The binder covers a largely hydrophobic surface on a glycosyltransferase family 2 protein from Lactobacillaceae, made up of a β-strand, the helices on either side of it and nearby loops. All structures and outcomes here come from computation, and none has been checked by experiment.

Target sequence: MATSKLTIVVPAYNEEEVLTSSVQKLLAVEDQIAAQTVLGQRADILIVDEGSMDHTWDIIEKLHAMNSRVRGLRFSRNFGHQSALIAGMSEAVKTADMIVTIDADLQDDPDKIGDMVDAYADGADIVYGVRNNRETDSWFKRTPAQGYY

Starting binder: MSMFMIVFFPDGSAVIFDYEDGSPQIRAKKRPDGKVEIYFGDSDEPIVVSFEDAFKIIALLMRRNQ

The binder has 66 residues, so every higher residue number below belongs to the target. Its first strand pairs with the target through backbone hydrogen bonds from Phe4 to Thr101, Ile6 to Ile99 and Phe8 to Asp97, while its helix rests against Gln82, Ile86, Met89 and Val93. Each trial is made on, and compared with, the template, meaning the best design so far.

The first trial puts leucine in place of the binder's Met3, and the modelled interface deteriorates. Methionine, in the loop before the first strand, lies against Ile102, Asp108, Ile113 and Met116 of the target. With leucine, no reliable binding arrangement emerges. The site may need a long, flexible, unbranched side chain.

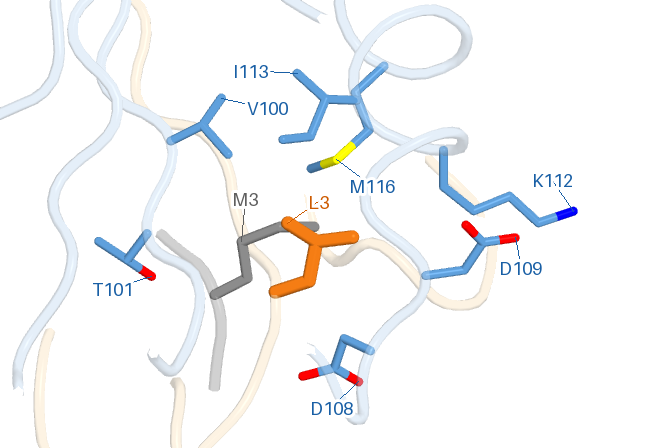
Leucine in place of Met3 near Asp108, Ile113 and Met116, with the old side chain gray, the new one orange and target residues blue. Only one of the repeated predictions is pictured each time, with dashes for its possible hydrogen bonds; some don't hold up in repeat predictions, and the text doesn't count them.

With leucine in place of Gly22, the binder is predicted to bind more tightly. This loop glycine has no stable contact, whereas leucine reaches Met116 and Ala119 on a target helix. The binder also shifts, bringing Met5 against Val117, Phe9 against Tyr120 and Phe17 against Met116. Covering more of this nonpolar helix face probably accounts for the gain. Leu22 enters the template.

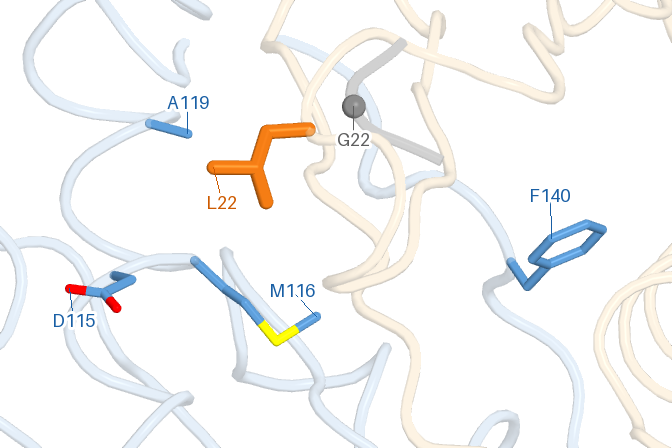
Leucine in place of Gly22, beside the target's Met116 and Ala119.

Leucine in place of Ile6 makes the modelled interface deteriorate sharply. Ile6 bonds through its backbone to the target's Ile99, and the variant has no dependable placement. Leucine has the same backbone groups, so the cause may be shape: β-branched isoleucine favors a strand conformation more strongly.

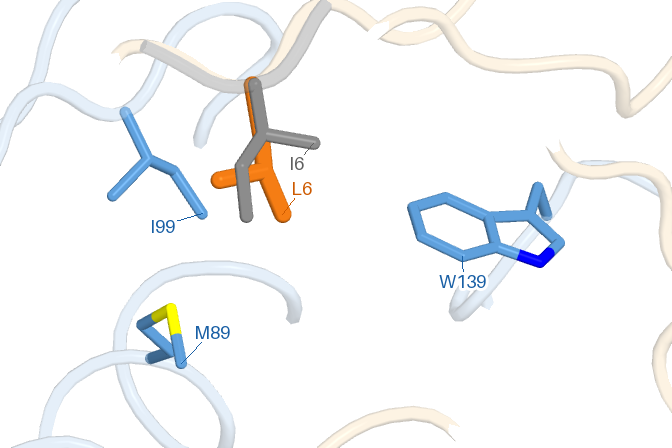
Leucine in place of Ile6, with the target's Met89, Ile99 and Trp139.

The next trial has leucine in place of Ala14, and the binder is predicted to bind far worse. The alanine, in the second strand, makes no persistent contact, and the variant cannot be placed with confidence. Contacts leave this unexplained, though the larger side chain might crowd the binder's own fold.

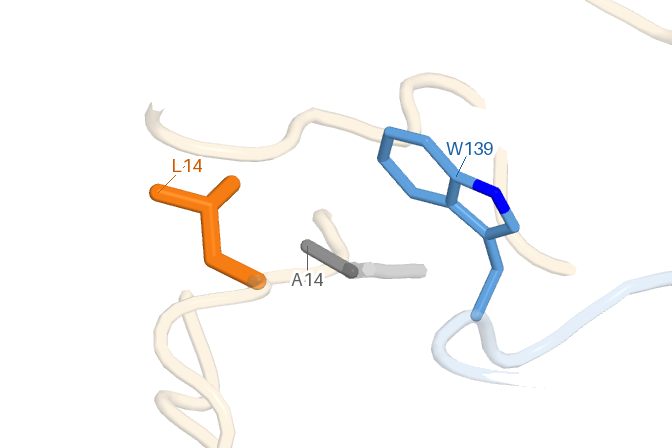
Leucine in place of Ala14, shown with the target's Trp139.

Isoleucine in place of Phe4 gives a binder predicted to bind more weakly. Phenylalanine, in the first strand, touches both Met89 and Thr101 of the target. Isoleucine keeps the backbone pairing and the contact with Thr101, but loses Met89 as the binder shifts. It seems too short to bridge the target's strand and helix.

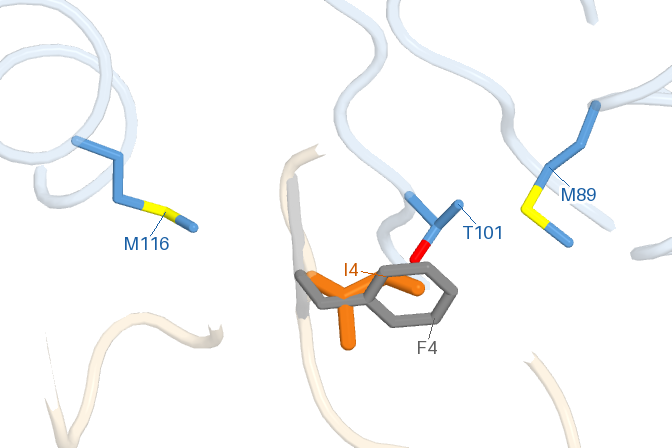
Isoleucine in place of Phe4, near the target's Met89 and Thr101.

With tryptophan in place of Ala59, the modelled interface deteriorates. This helix alanine only grazes the target's Gln82, Leu85, Ile86 and Met89. Tryptophan presses against Gln82 and Leu85, but the binder moves and the backbone of Met3 loses a hydrogen bond to Asp108. The added bulk apparently costs more elsewhere than it earns locally.

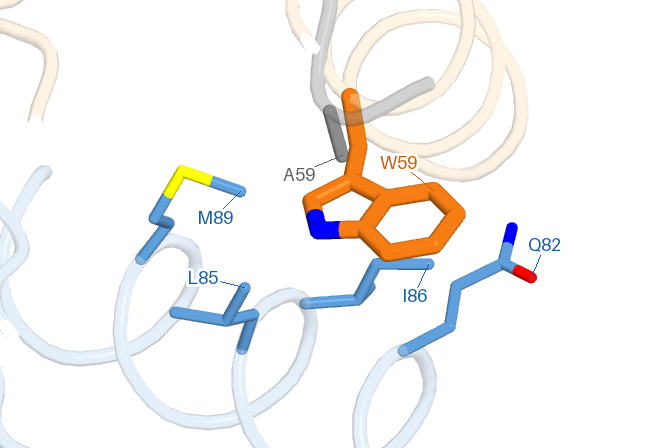
Tryptophan in place of Ala59, facing the target's Gln82, Leu85, Ile86 and Met89.

Serine in place of Met1 follows, and the modelled interface improves greatly. Methionine at the binder's N-terminus lies against His81 and Asp103, whereas serine forms a hydrogen bond with Asp108. The binder repositions, and Ser2 gains a hydrogen bond to Asp103. Small polar residues likely suit these acidic loop positions better than a greasy chain does. The template now carries Ser1 and Leu22.

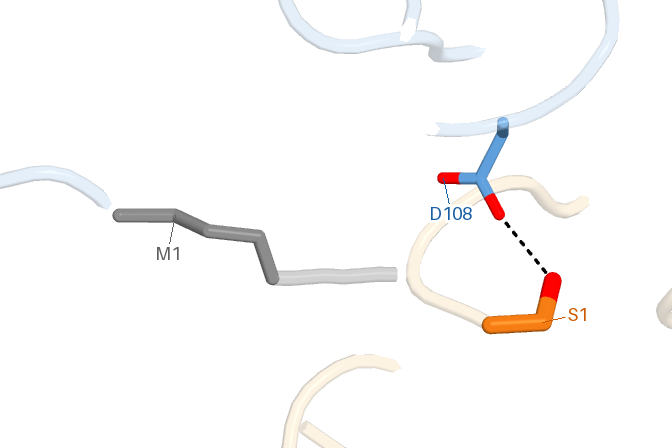
Serine in place of Met1 near the target's Asp108, with the old binder superimposed on the new pose.

Given tryptophan in place of Phe4, the binder is predicted to bind far more weakly. Backbone pairing with Thr101 survives, but the packing against Met89 and Thr101 does not, and both Ser1 and Met3 lose their hydrogen bonds to Asp108. New contacts from Met5 to Met98 and Met62 to Met89 fail to compensate. Together with the isoleucine result, this suggests a space that fits phenylalanine better than either a smaller or a larger residue.

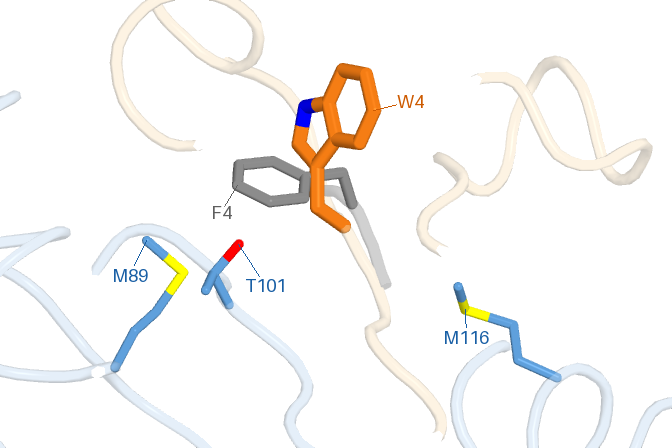
Tryptophan in place of Phe4, near the target's Met89 and Thr101.

Arginine in place of Lys29 leaves the modelled interface essentially unchanged. Lysine, in the third strand, rests on the target's Phe140, and arginine touches Trp139 as well. Either long, positive side chain can lie along an aromatic ring, which may make them interchangeable here. The template keeps lysine.

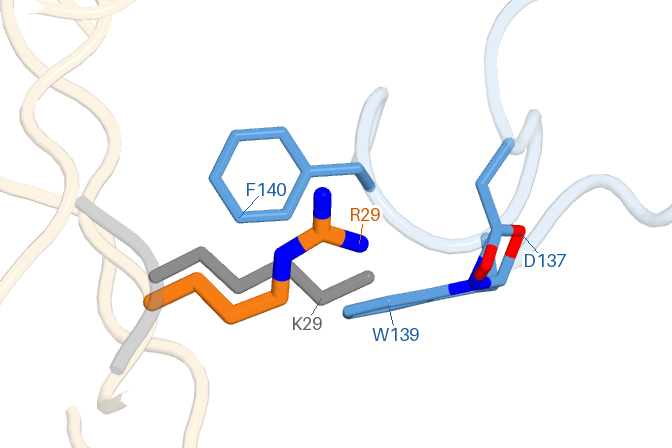
Arginine in place of Lys29, beside the target's Trp139 and Phe140.

One trial combines tyrosine in place of Met3, threonine in place of Asp11 and asparagine in place of Pro24, and the binder is predicted to bind much worse. In the template, Met3 nestles among Val100, Ile102, Asp108, Ile113 and Met116, Asp11 brushes Glu135, and Pro24 rests on Tyr120. The variant finds no trustworthy arrangement. The earlier leucine result makes the loss of Met3 a suspect, but the effects of these loop edits cannot be separated.

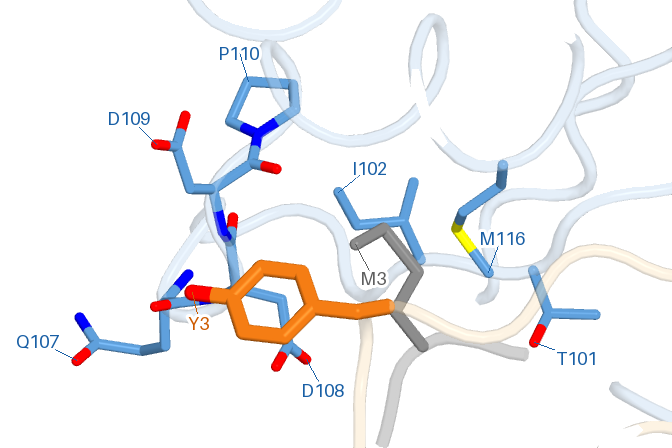
Tyrosine in place of Met3 near the target's Ile102, Asp108 and Met116, with the variant superimposed on the earlier design's pose.

When the edit is tyrosine in place of Phe9, the modelled interface deteriorates. Either ring, on the first strand, makes only glancing contact with the target's Tyr120, but in the variant Leu22 loses Ala119. The added hydroxyl finds no evident partner, and how it affects Leu22 is unclear.

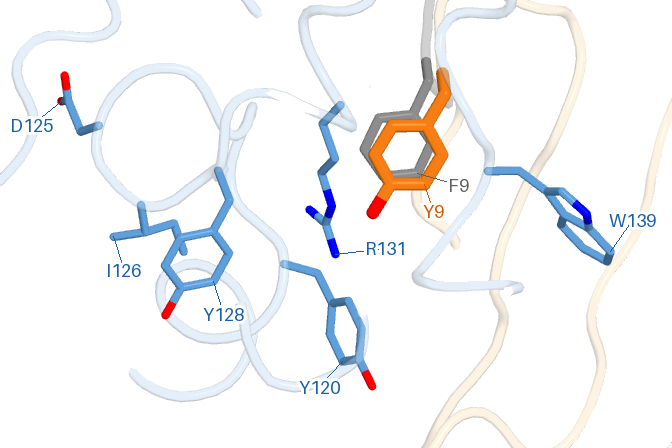
Tyrosine in place of Phe9, with the target's Tyr120, Tyr128 and Trp139.

Glycine in place of Ser23 yields a design predicted to bind worse. Both residues merely skim the target's Tyr120. The binder shifts and Pro10 reaches Tyr128, while Leu22 parts from Ala119. Glycine may loosen the loop that holds the neighboring leucine in position.

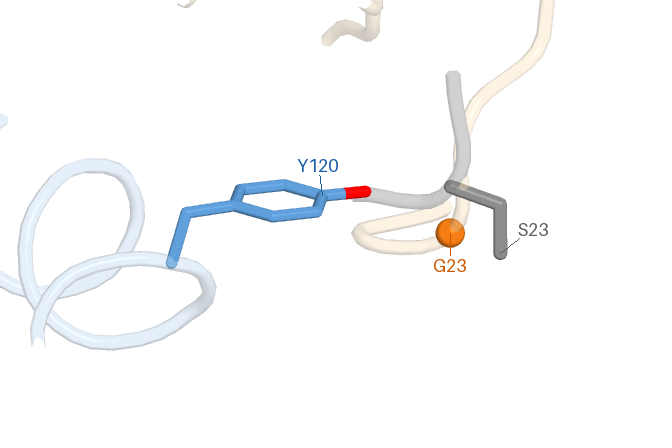
Glycine in place of Ser23, near the target's Tyr120.

With tyrosine in place of Arg27, binding is predicted to be weaker. Arginine, in the third strand, lies against the target's Trp139 and Phe140, whereas tyrosine leaves them and scarcely reaches Arg131. As the binder moves, Phe4 gains a hydrogen bond to Thr101 and Met5 meets Met98, but Met3 loses its backbone bond to Asp108. A flexible, positive side chain appears to suit this aromatic pair better than another ring.

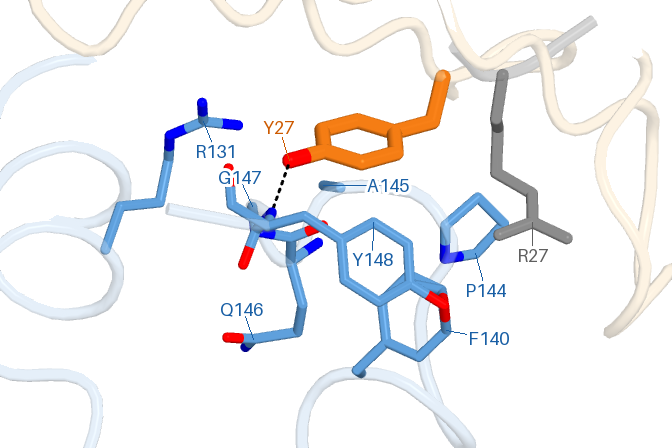
Tyrosine in place of Arg27, with the target's Arg131 and Phe140.

The modelled interface deteriorates severely with lysine in place of Phe17. Phenylalanine, in the second strand, covers the target's Met116 and Tyr120, and lysine keeps only Tyr120. The displaced binder gains contacts, including Phe8 with Trp139 and Phe51 with Phe140, but Met3 leaves Met116, Leu22 leaves Ala119, and Ser2 loses its backbone bond to Asp108. A charge probably disrupts the hydrophobic cluster around Met116.

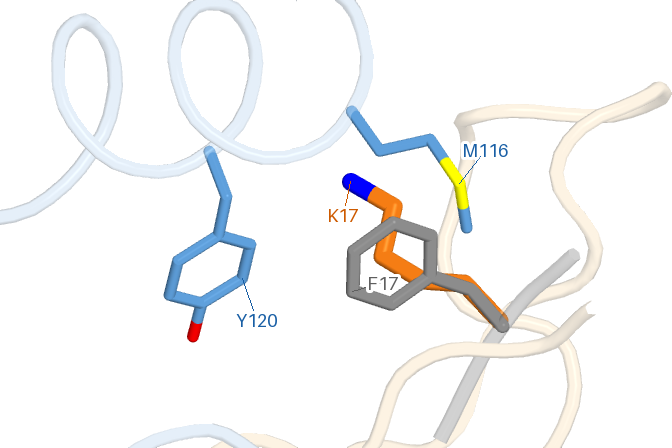
Lysine in place of Phe17, beside the target's Met116 and Tyr120.

Another trial combines alanine in place of Tyr19, arginine in place of Lys29 and leucine in place of Phe55, and the binder is predicted to bind better. In the loop, Ala19 retains the target's Lys112 and Met116 but gives up Asp115. Arg29 touches Trp139 where lysine touched Phe140. In the helix, Leu55 keeps Met89 and Ser90 but drops Val93. Meanwhile, Glu20 gains a salt bridge with Lys112, and Tyr39 reaches Trp139. Smaller side chains may let these neighbors settle closer, but no single edit can be credited, and Arg29 alone made no clear difference. All three pass into the template.

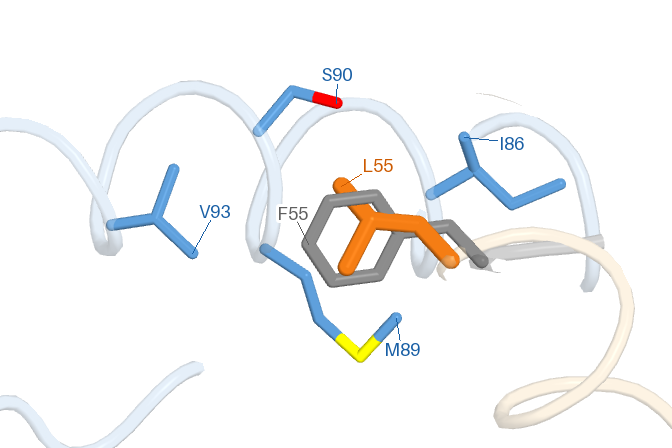
Leucine in place of Phe55, facing the target's Ile86, Met89, Ser90 and Val93.

Glutamate in place of Leu60 produces a binder predicted to bind much more weakly. The helix leucine hardly contacts the target's Gln82, and glutamate forms a hydrogen bond to it. Elsewhere, however, Leu22 loses Pro144, Arg27 loses its bond to the Phe140 backbone, and Tyr39 loses Trp139. The new bond evidently does not offset these losses, although the contacts do not reveal why they occur.

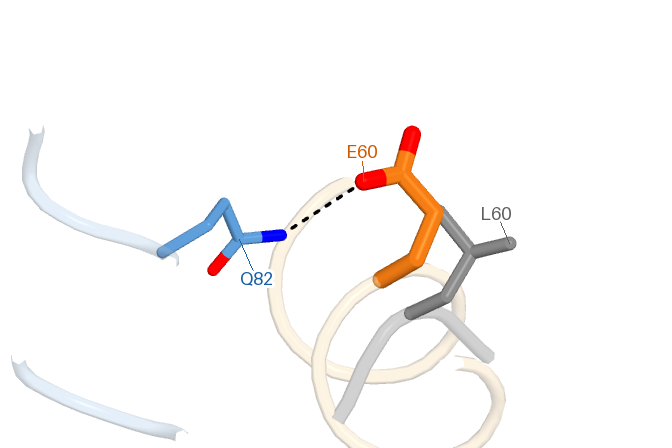
Glutamate in place of Leu60, near the target's Gln82.

The best design overall carries Ser1, Ala19, Leu22, Arg29 and Leu55. Its interface is modelled with confidence, and it is predicted to bind far better than the starting binder.

Final binder: SSMFMIVFFPDGSAVIFDAEDLSPQIRARKRPDGKVEIYFGDSDEPIVVSFEDALKIIALLMRRNQ

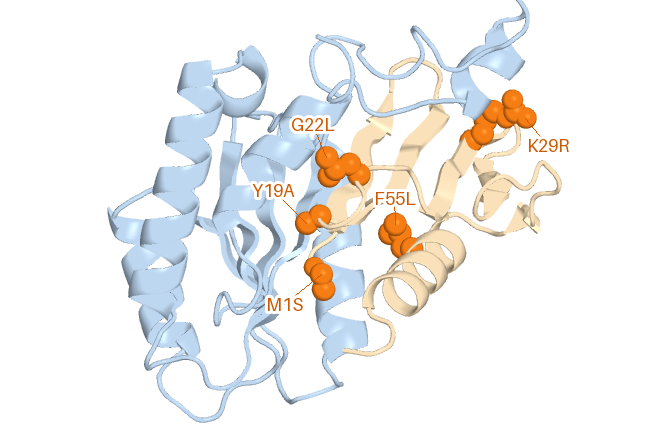
The whole final complex, with the target pale blue, the binder pale orange and side chains that differ from the start as orange spheres.

For this target, the predictions favor a binder strand paired with Asp97, Ile99 and Thr101, with methionine at binder position 3, phenylalanine at 4 and isoleucine at 6. They favor hydrophobic cover for the target helix bearing Met116, Ala119 and Tyr120, supplied by Phe17 and Leu22. On the opposite side, Leu55 and a small Ala59 fit against the helix bearing Leu85 and Met89.

Around this core, the models prefer small hydrogen-bonding residues at the N-terminus for the target's Asp108, and long positive side chains at binder positions 27 and 29 for Trp139 and Phe140. The final design also has salt bridges from Asp11 to Arg142, Glu20 to Lys112 and Arg63 to Asp103, though none was tested in isolation.

The predictions argue against extra bulk at binder positions 4, 14 and 59, lysine at 17, glutamate at 60, glycine at 23 and tyrosine at 9 or 27. Above all, they disfavor local gains that come at the expense of the hydrogen bonds to Asp108 or the hold of Leu22 on the target.